# Reading the interface between a nanobody and a VapC toxin

An exposed phenylalanine, next to an aspartate on a helix, is the landmark of this site on a type II toxin-antitoxin system VapC family toxin from a Chloroflexota bacterium. The site also takes in a loop with accessible backbone and a patch of strand residues.

Target sequence: MALVVLDASVIIAFRDPADALHARAVTAFRAHVSDAFVLPASVYAEALIGPMRHGPQEVASLEQFIADFAMQIIPLTPDIARHAASLRARTPSLRLPDAFVLATGDSLGVGSVLTGDAAWLKFSPRAVLI

Starting nanobody (VHH): DVQLVESGGGLVQPGGSLRLSCAASGDLSGLIYMGWYRQAPGKQRELVATIFTSGIPLYADSVKGRFTISRDNAKNTVYLQMNSLRPEDTAVYYCNARFKIGPLSFEDYWGQGTLVTVSS

Computed backbone of the complex, before any changes:
Amino acid sequence: MALVVLDASVIIAFRDPADALHARAVTAFRAHVSDAFVLPASVYAEALIGPMRHGPQEVASLEQFIADFAMQIIPLTPDIARHAASLRARTPSLRLPDAFVLATGDSLGVGSVLTGDAAWLKFSPRAVLI
Amino acid sequence: DVQLVESGGGLVQPGGSLRLSCAASGDLSGLIYMGWYRQAPGKQRELVATIFTSGIPLYADSVKGRFTISRDNAKNTVYLQMNSLRPEDTAVYYCNARFKIGPLSFEDYWGQGTLVTVSS
Repeated sequence: MALVVLDASVIIAFRDPADALHARAVTAFRAHVSDAFVLPASVYAEALIGPMRHGPQEVASLEQFIADFAMQIIPLTPDIARHAASLRARTPSLRLPDAFVLATGDSLGVGSVLTGDAAWLKFSPRAVLI
Repeated sequence: DVQLVESGGGLVQPGGSLRLSCAASGDLSGLIYMGWYRQAPGKQRELVATIFTSGIPLYADSVKGRFTISRDNAKNTVYLQMNSLRPEDTAVYYCNARFKIGPLSFEDYWGQGTLVTVSS
């Protein structure tokens, strides 16, 4: 049983059958169904934006999805934030929101970080493109 | 404690069908999903299908379109309808249930297994 960090793109793709990455997101969730899903607080915020624009029913749907998959939301602690700043400082092309996700994964010693963004492969050996 | 009781295995010809059942009993608080794994001789146990308490199913690619998992919430029972069976589906099929018991803490329960043999 490993810990698996989810990027927002994976969550969004899984929840939307019309998303170009939907089938790949479903395959990735199936491959990790016996692992433990970890949701950095920054990813949780990012995933909430669309639902909040559409109304409380969509927010409740996202909350139910998180509960159904037993996802653990991980707070952004000072230690994680310091590590994210270090990653960003060493790598100018790494955006700070992405650095928060990678730093969360590093802090917990996760097996993988699932993303729909191929650029992450050059930022982390834990990154896995779905 | 949780108990899982499987039934429905047996011998069937290629192209045939079988339906597996798994009844769960005991304290089901924290249940995330129930499902089916299988183990063929000399191979590792592999996922066949799961169904989350919400009703969302997930399938292995090798069984998509042939197998259907379903859940009767009132009976806490999951079913695996296996159609168009092939010799490579021959395995012991294990019911599995997974529970969240803490923030990053999980517990798995397993049935005793039921043998499915697909042979002419």

Every effect on binding described here comes from a computed assessment of a modelled structure, not from an experiment. Numbering is sequential along each chain and follows no antibody scheme. Each mutant is made from the best nanobody so far, the incumbent, and compared with it.

## The target's V33 to D35 loop and the helix nearby

The first mutant combines Y59K in CDR2 with R98M and P103Q in CDR3. In the starting binder, the Y59 backbone hydrogen-bonds to target R30, and P103 grazes target Q72. Binder R98 rests against target M1 and S34 and hydrogen-bonds to the backbone of V33, S34 and D35.

Computed binding goes down sharply, and the mutant cannot be placed reliably on the target. Losing the arginine's hydrogen-bond donors is a plausible cause, but the three changes cannot be separated.

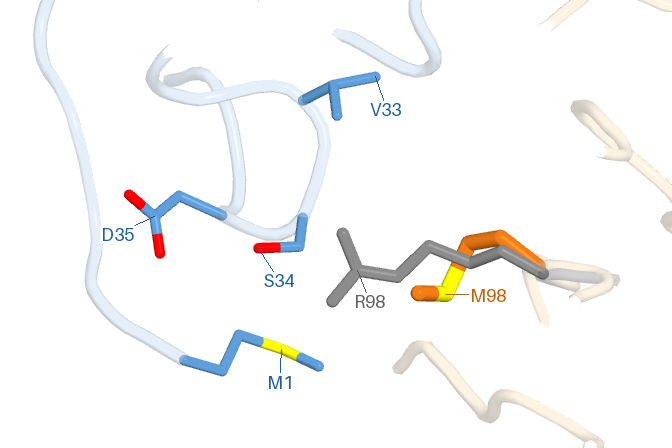
R98M near target M1, V33, S34 and D35, with the mutant laid onto the earlier pose, the old side chain gray, the new one orange and target residues blue. In every panel, a dashed line is a polar contact in that particular model; some don't hold up in repeat predictions, and the text doesn't count them.

F52Q replaces a CDR2 ring that lies against target V33 and F69. The change is predicted to be neutral and is not kept. Glutamine still meets F69 and adds a hydrogen bond to the target's D68 backbone, which may offset the lost contact with V33.

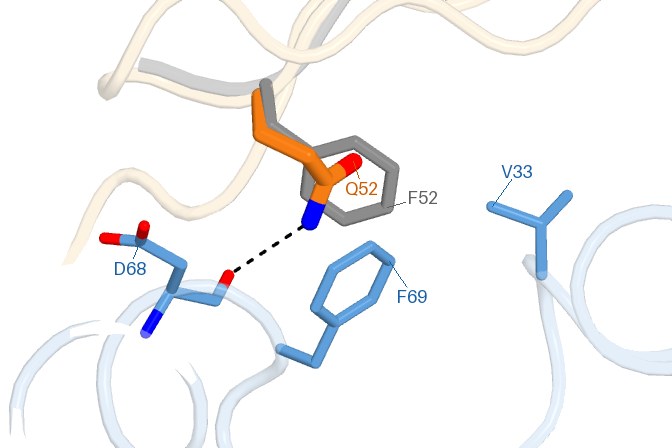
F52Q beside target V33, D68 and F69.

Y33H alters a CDR1 tyrosine that touches target V33 and hydrogen-bonds to its backbone. This mutant ranks far higher and becomes the incumbent.

Histidine keeps the packing but drops the hydrogen bond. Around it, binder framework residue Y37 gains a hydrogen bond to target S34, binder F52 shifts from target V33 to D68, and binder S54 moves its packing from target D68 to Q64. The smaller ring probably lets the surrounding surface settle into a better fit.

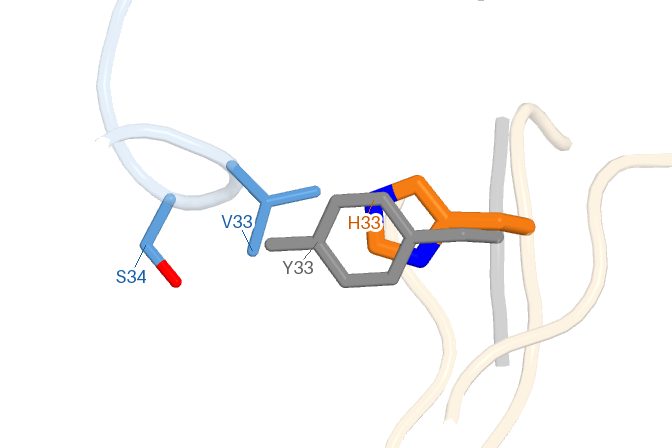
Y33H with target V33 and S34.

R98K keeps the positive charge of a CDR3 residue that now leans on target S34 and bonds to the backbone of S34 and D35. The result is a far poorer predicted binder, so arginine stays.

Lysine reaches the same backbone but no longer packs against S34. The contacts that binder Y37, F52 and S54 gained with Y33H disappear, while binder H33, L47 and F52 gain contacts with target V33. Charge alone seems insufficient: the flat guanidinium group may help set how the binder sits.

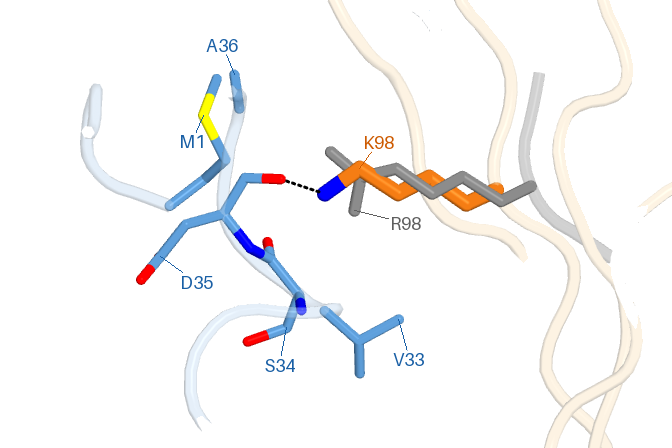
R98K among target M1 and V33 through A36.

## Around target D68, F69 and A70

I32V and I56H arrive together. In CDR1, I32 contacts target A70, while I56 in CDR2 only brushes target D68. Computed binding goes up, and both changes are carried forward. Valine retains the A70 contact, and histidine hydrogen-bonds to D68. That bond is a tempting explanation, but either change could be responsible.

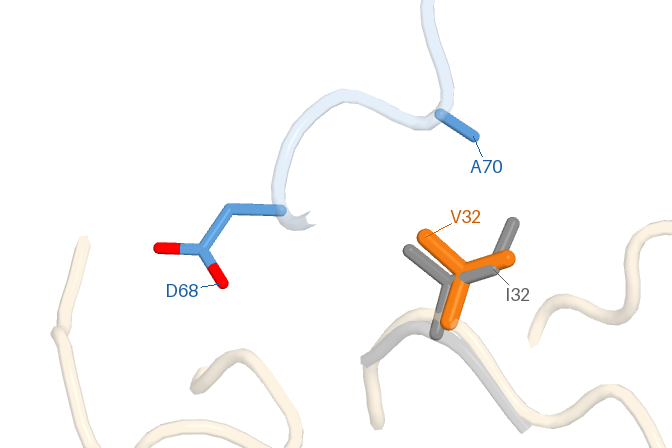
I32V near target D68 and A70.

H56L then swaps that histidine, the partner of target D68, for a nonpolar side chain. The mutant ranks about level with the incumbent, which keeps its place. Leucine only skims target D68 and F69, and binder L58 loses contact with target R30. The histidine's hydrogen bond therefore looks dispensable, perhaps because it merely replaces bonds to water.

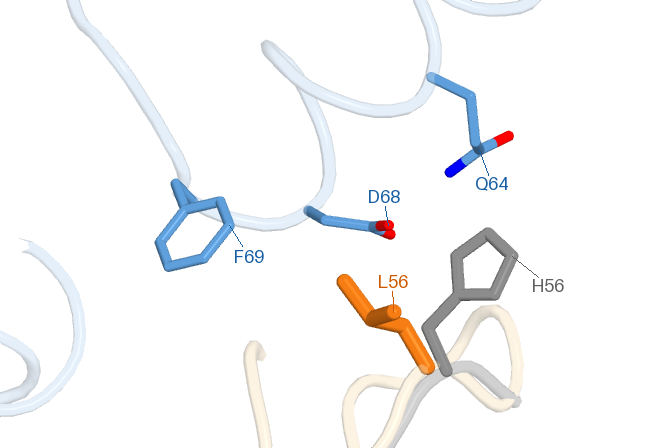
H56L with target Q64, D68 and F69.

The next mutant combines H56L with T53Q and P103I. Beforehand, binder H56 bonds to target D68, T53 in CDR2 has no consistent partner, and P103 in CDR3 sits against target Q72. The combination is predicted to bind better and takes over as incumbent.

This time L56 packs against target F14 and F69, while Q53 lightly touches target D68 and I103 stays on target Q72. Binder L58 also reaches target F14, binder L104 reaches target V38, and the binder's S54 backbone bonds to D68. Broader hydrophobic contact may explain the gain. Since H56L alone is neutral, at least one of its companions appears necessary.

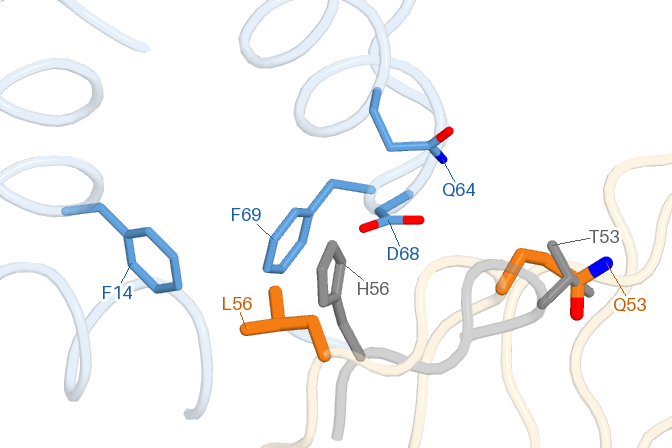
H56L and T53Q near target F14, Q64, D68 and F69.

## Along the binder's CDR loops

I101R puts a charge at a CDR3 position with no lasting target contact. Computed binding is essentially unchanged, and the incumbent stands. Arginine finds no steady partner either, as expected for a position outside the interface.

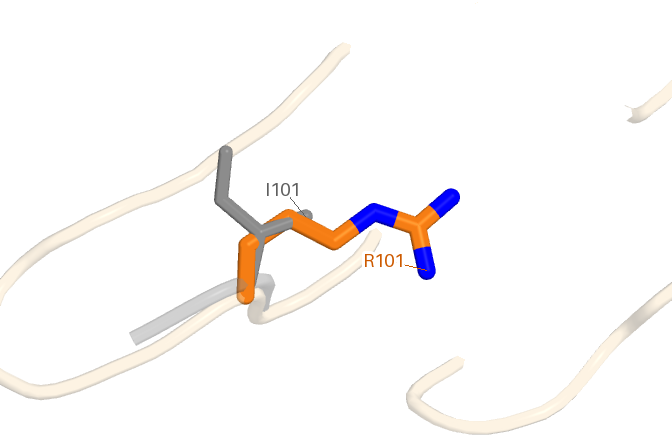
I101R, with no target residue close enough to draw.

Y59D changes a CDR2 residue that hydrogen-bonds to target R30 through its own backbone. It is predicted to be neutral and is set aside. Aspartate preserves that bond and forms no salt bridge with R30, which suggests that the side chain plays little part.

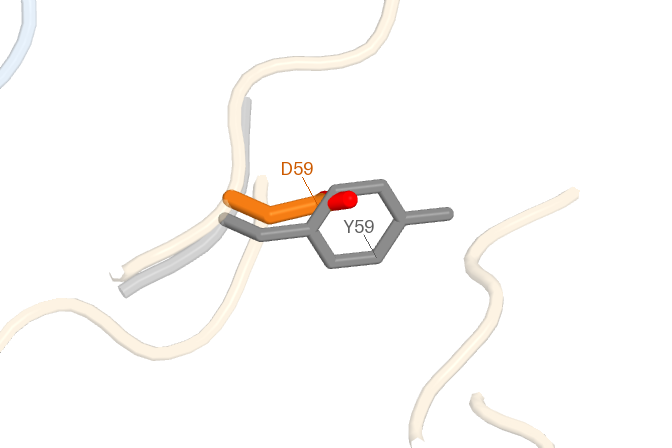
Y59D, with no target residue near enough to appear.

F52Y, Y59W and I103P are tried as a group. Binder F52 lies against target D68 and F69, Y59 makes its backbone bond to target R30, and I103 contacts target Q72. This mutant ranks lower and is dropped.

Y52 retains only the F69 contact, while W59 and P103 keep their partners. Binder L58 loses target F69 and binder L104 loses target V38, although binder K100 gains a bond to the target's A70 backbone. Poorer leucine packing may be the cost, but no single change can be blamed.

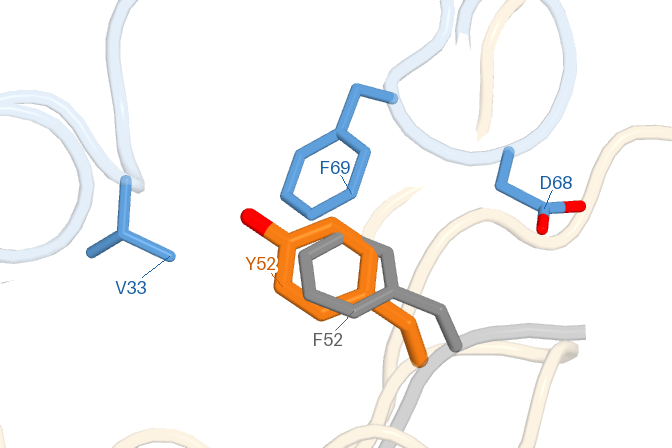
F52Y beside target V33, D68 and F69.

V32L lengthens the CDR1 side chain resting on target A70. Predicted binding holds steady, so valine remains. Leucine touches A70 too, while binder K100 loses its hydrogen bond to target Q72 and binder L104 loses target V38. The position seems tolerant of aliphatic size, and those lost contacts are apparently not decisive here.

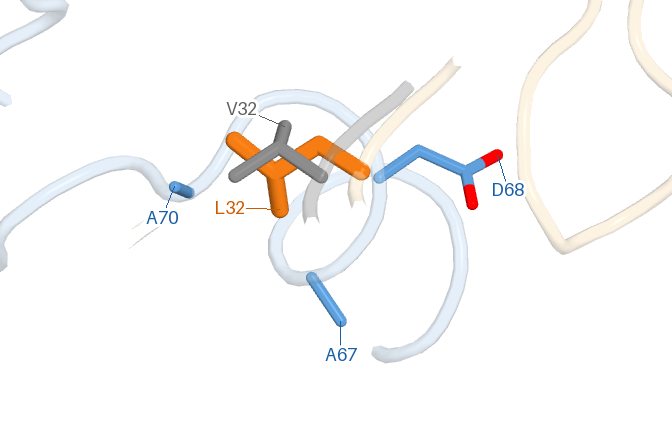
V32L near target A67, D68 and A70.

R98F puts an aromatic ring in place of the arginine that packs against target S34 and bonds to the S34 and D35 backbone. The change is predicted to be deleterious and is discarded. Phenylalanine still touches S34, but its side chain cannot donate those hydrogen bonds. Binder H33 gains a bond to the target's V33 backbone, while binder L56 and L104 lose target F14 and V38, respectively. Read alongside R98K, this suggests that the loop favors packing and hydrogen bonding together.

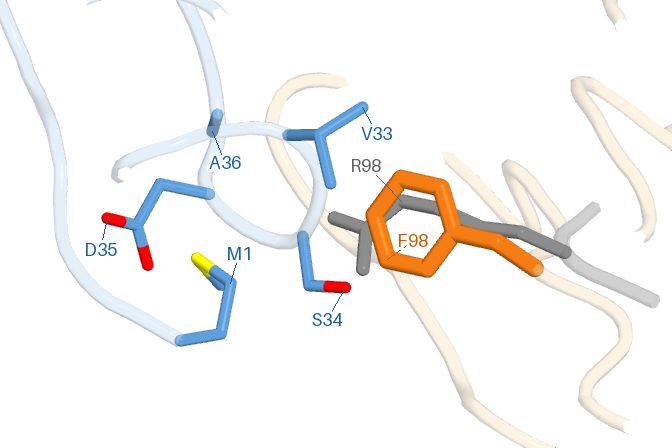
R98F among target M1 and V33 through A36.

## CDR3 on the target's strands, CDR2 on its helices

L58I and L104V introduce beta-branched side chains. In CDR2, L58 contacts target F14 and F69, and in CDR3, L104 spans target L3, V38 and Q72. The pair is predicted to bind far worse, and both leucines stay.

I58 keeps F69 but trades F14 for target R30, and the shorter V104 misses V38. Both positions remain hydrophobic, so shape and reach probably matter, though the share due to each change is unknown.

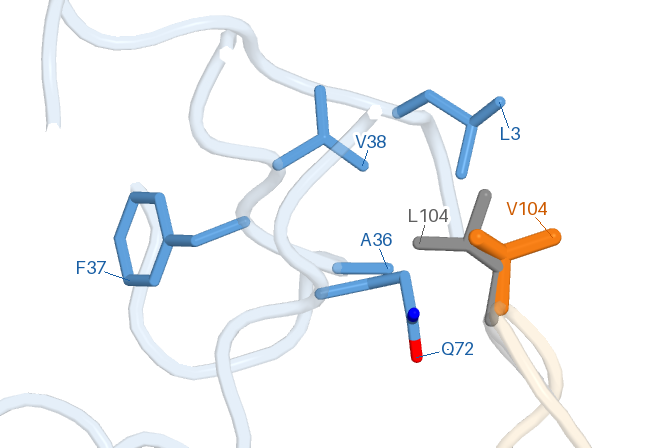
L104V with target L3, A36, F37, V38 and Q72.

Y59F removes the hydroxyl from the binder residue whose backbone bonds to target R30. The ranking hardly moves, and tyrosine is retained. The bond persists, as it does with aspartate and tryptophan, which fits a contact that needs no particular side chain.

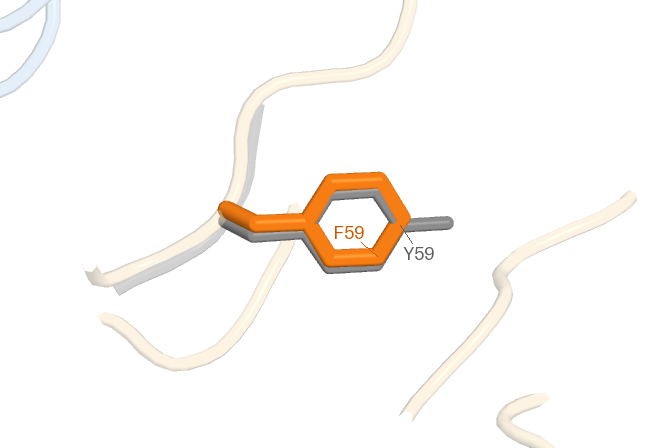
Y59F, with no target residue within drawing range.

K100R, L104I and F106L all fall in CDR3. In the incumbent, K100 hydrogen-bonds to target Q72, L104 covers target L3, V38 and Q72, and F106 lies over target M1, A36 and A70. Computed binding falls steeply, and none of the changes is kept.

R100 bonds instead to the target backbone at A70 and M71, I104 holds only Q72, and L106 loses M1. Farther away, binder H33 loses target V33, which binder L47 and L58 pick up, and binder L56 loses target F14 and F69. Reduced coverage by CDR3 may shift the whole binder, but the changes are not tested separately.

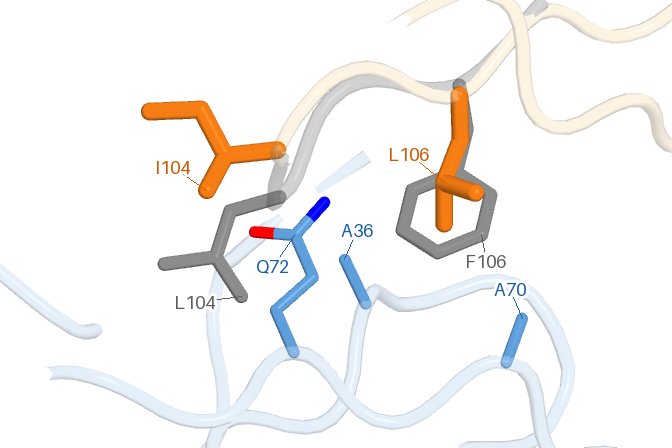
L104I and F106L near target A36, A70 and Q72, with the old binder laid onto the new pose.

L58Y and L104F make aromatics of the leucine on target F14 and F69 and the leucine on target L3, V38 and Q72. The mutant ranks far below the incumbent and is not adopted. Modelling gives no dependable arrangement of the complex, so contacts cannot explain the result. One or both rings may simply be too bulky.

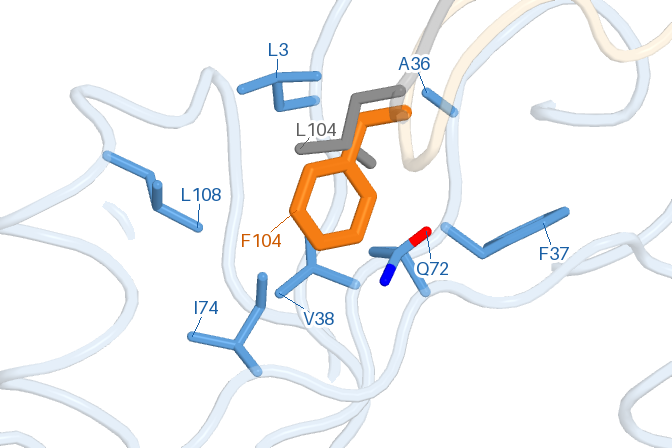
L104F near target L3, V38, Q72 and their neighbours, with the mutant laid onto the earlier pose.

## The interface as a whole

The best design overall is the incumbent formed when T53Q, H56L and P103I arrive together. Relative to the start it carries I32V, Y33H, T53Q, I56L and P103I, and it is a far better predicted binder.

Its sequence: DVQLVESGGGLVQPGGSLRLSCAASGDLSGLVHMGWYRQAPGKQRELVATIFQSGLPLYADSVKGRFTISRDNAKNTVYLQMNSLRPEDTAVYYCNARFKIGILSFEDYWGQGTLVTVSS

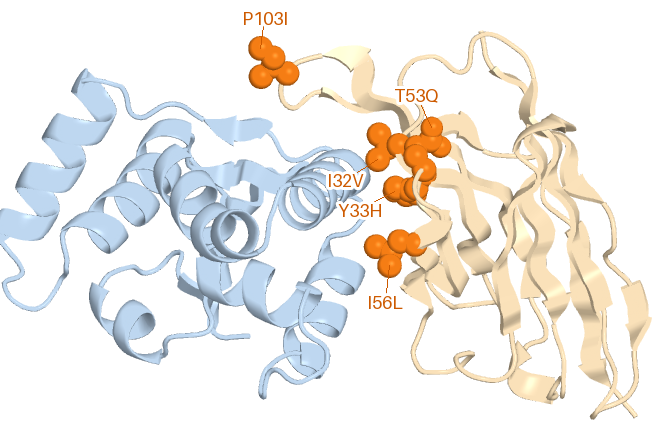
The whole final complex, with the target pale blue, the binder pale orange and side chains that differ from the start as orange spheres.

At the target's V33 to D35 loop, the predictions favor arginine at binder position 98 and histidine over tyrosine at 33, with binder Y37 bonding to target S34. These two preferences are the best supported, because single changes isolate them.

On the hydrophobic patches, the favored design sets binder L56 and L58 against target F14 and F69, binder L104 across target L3, V38 and Q72, and binder F106 over target M1, A36 and A70. That evidence comes mostly from combined changes. Binder S54, D61 and K100 add polar contacts with target D68, R30 and Q72, respectively, though their individual worth is untested.

Binder positions 32, 52, 56, 59 and 101 each accept at least one single change with little computed effect. The predictions argue against replacing binder R98, even with lysine, and against beta-branched or aromatic replacements for the leucine pair at 58 and 104. They also caution against judging a design by its hydrogen bonds alone, since a side chain that gives one up can rank far higher.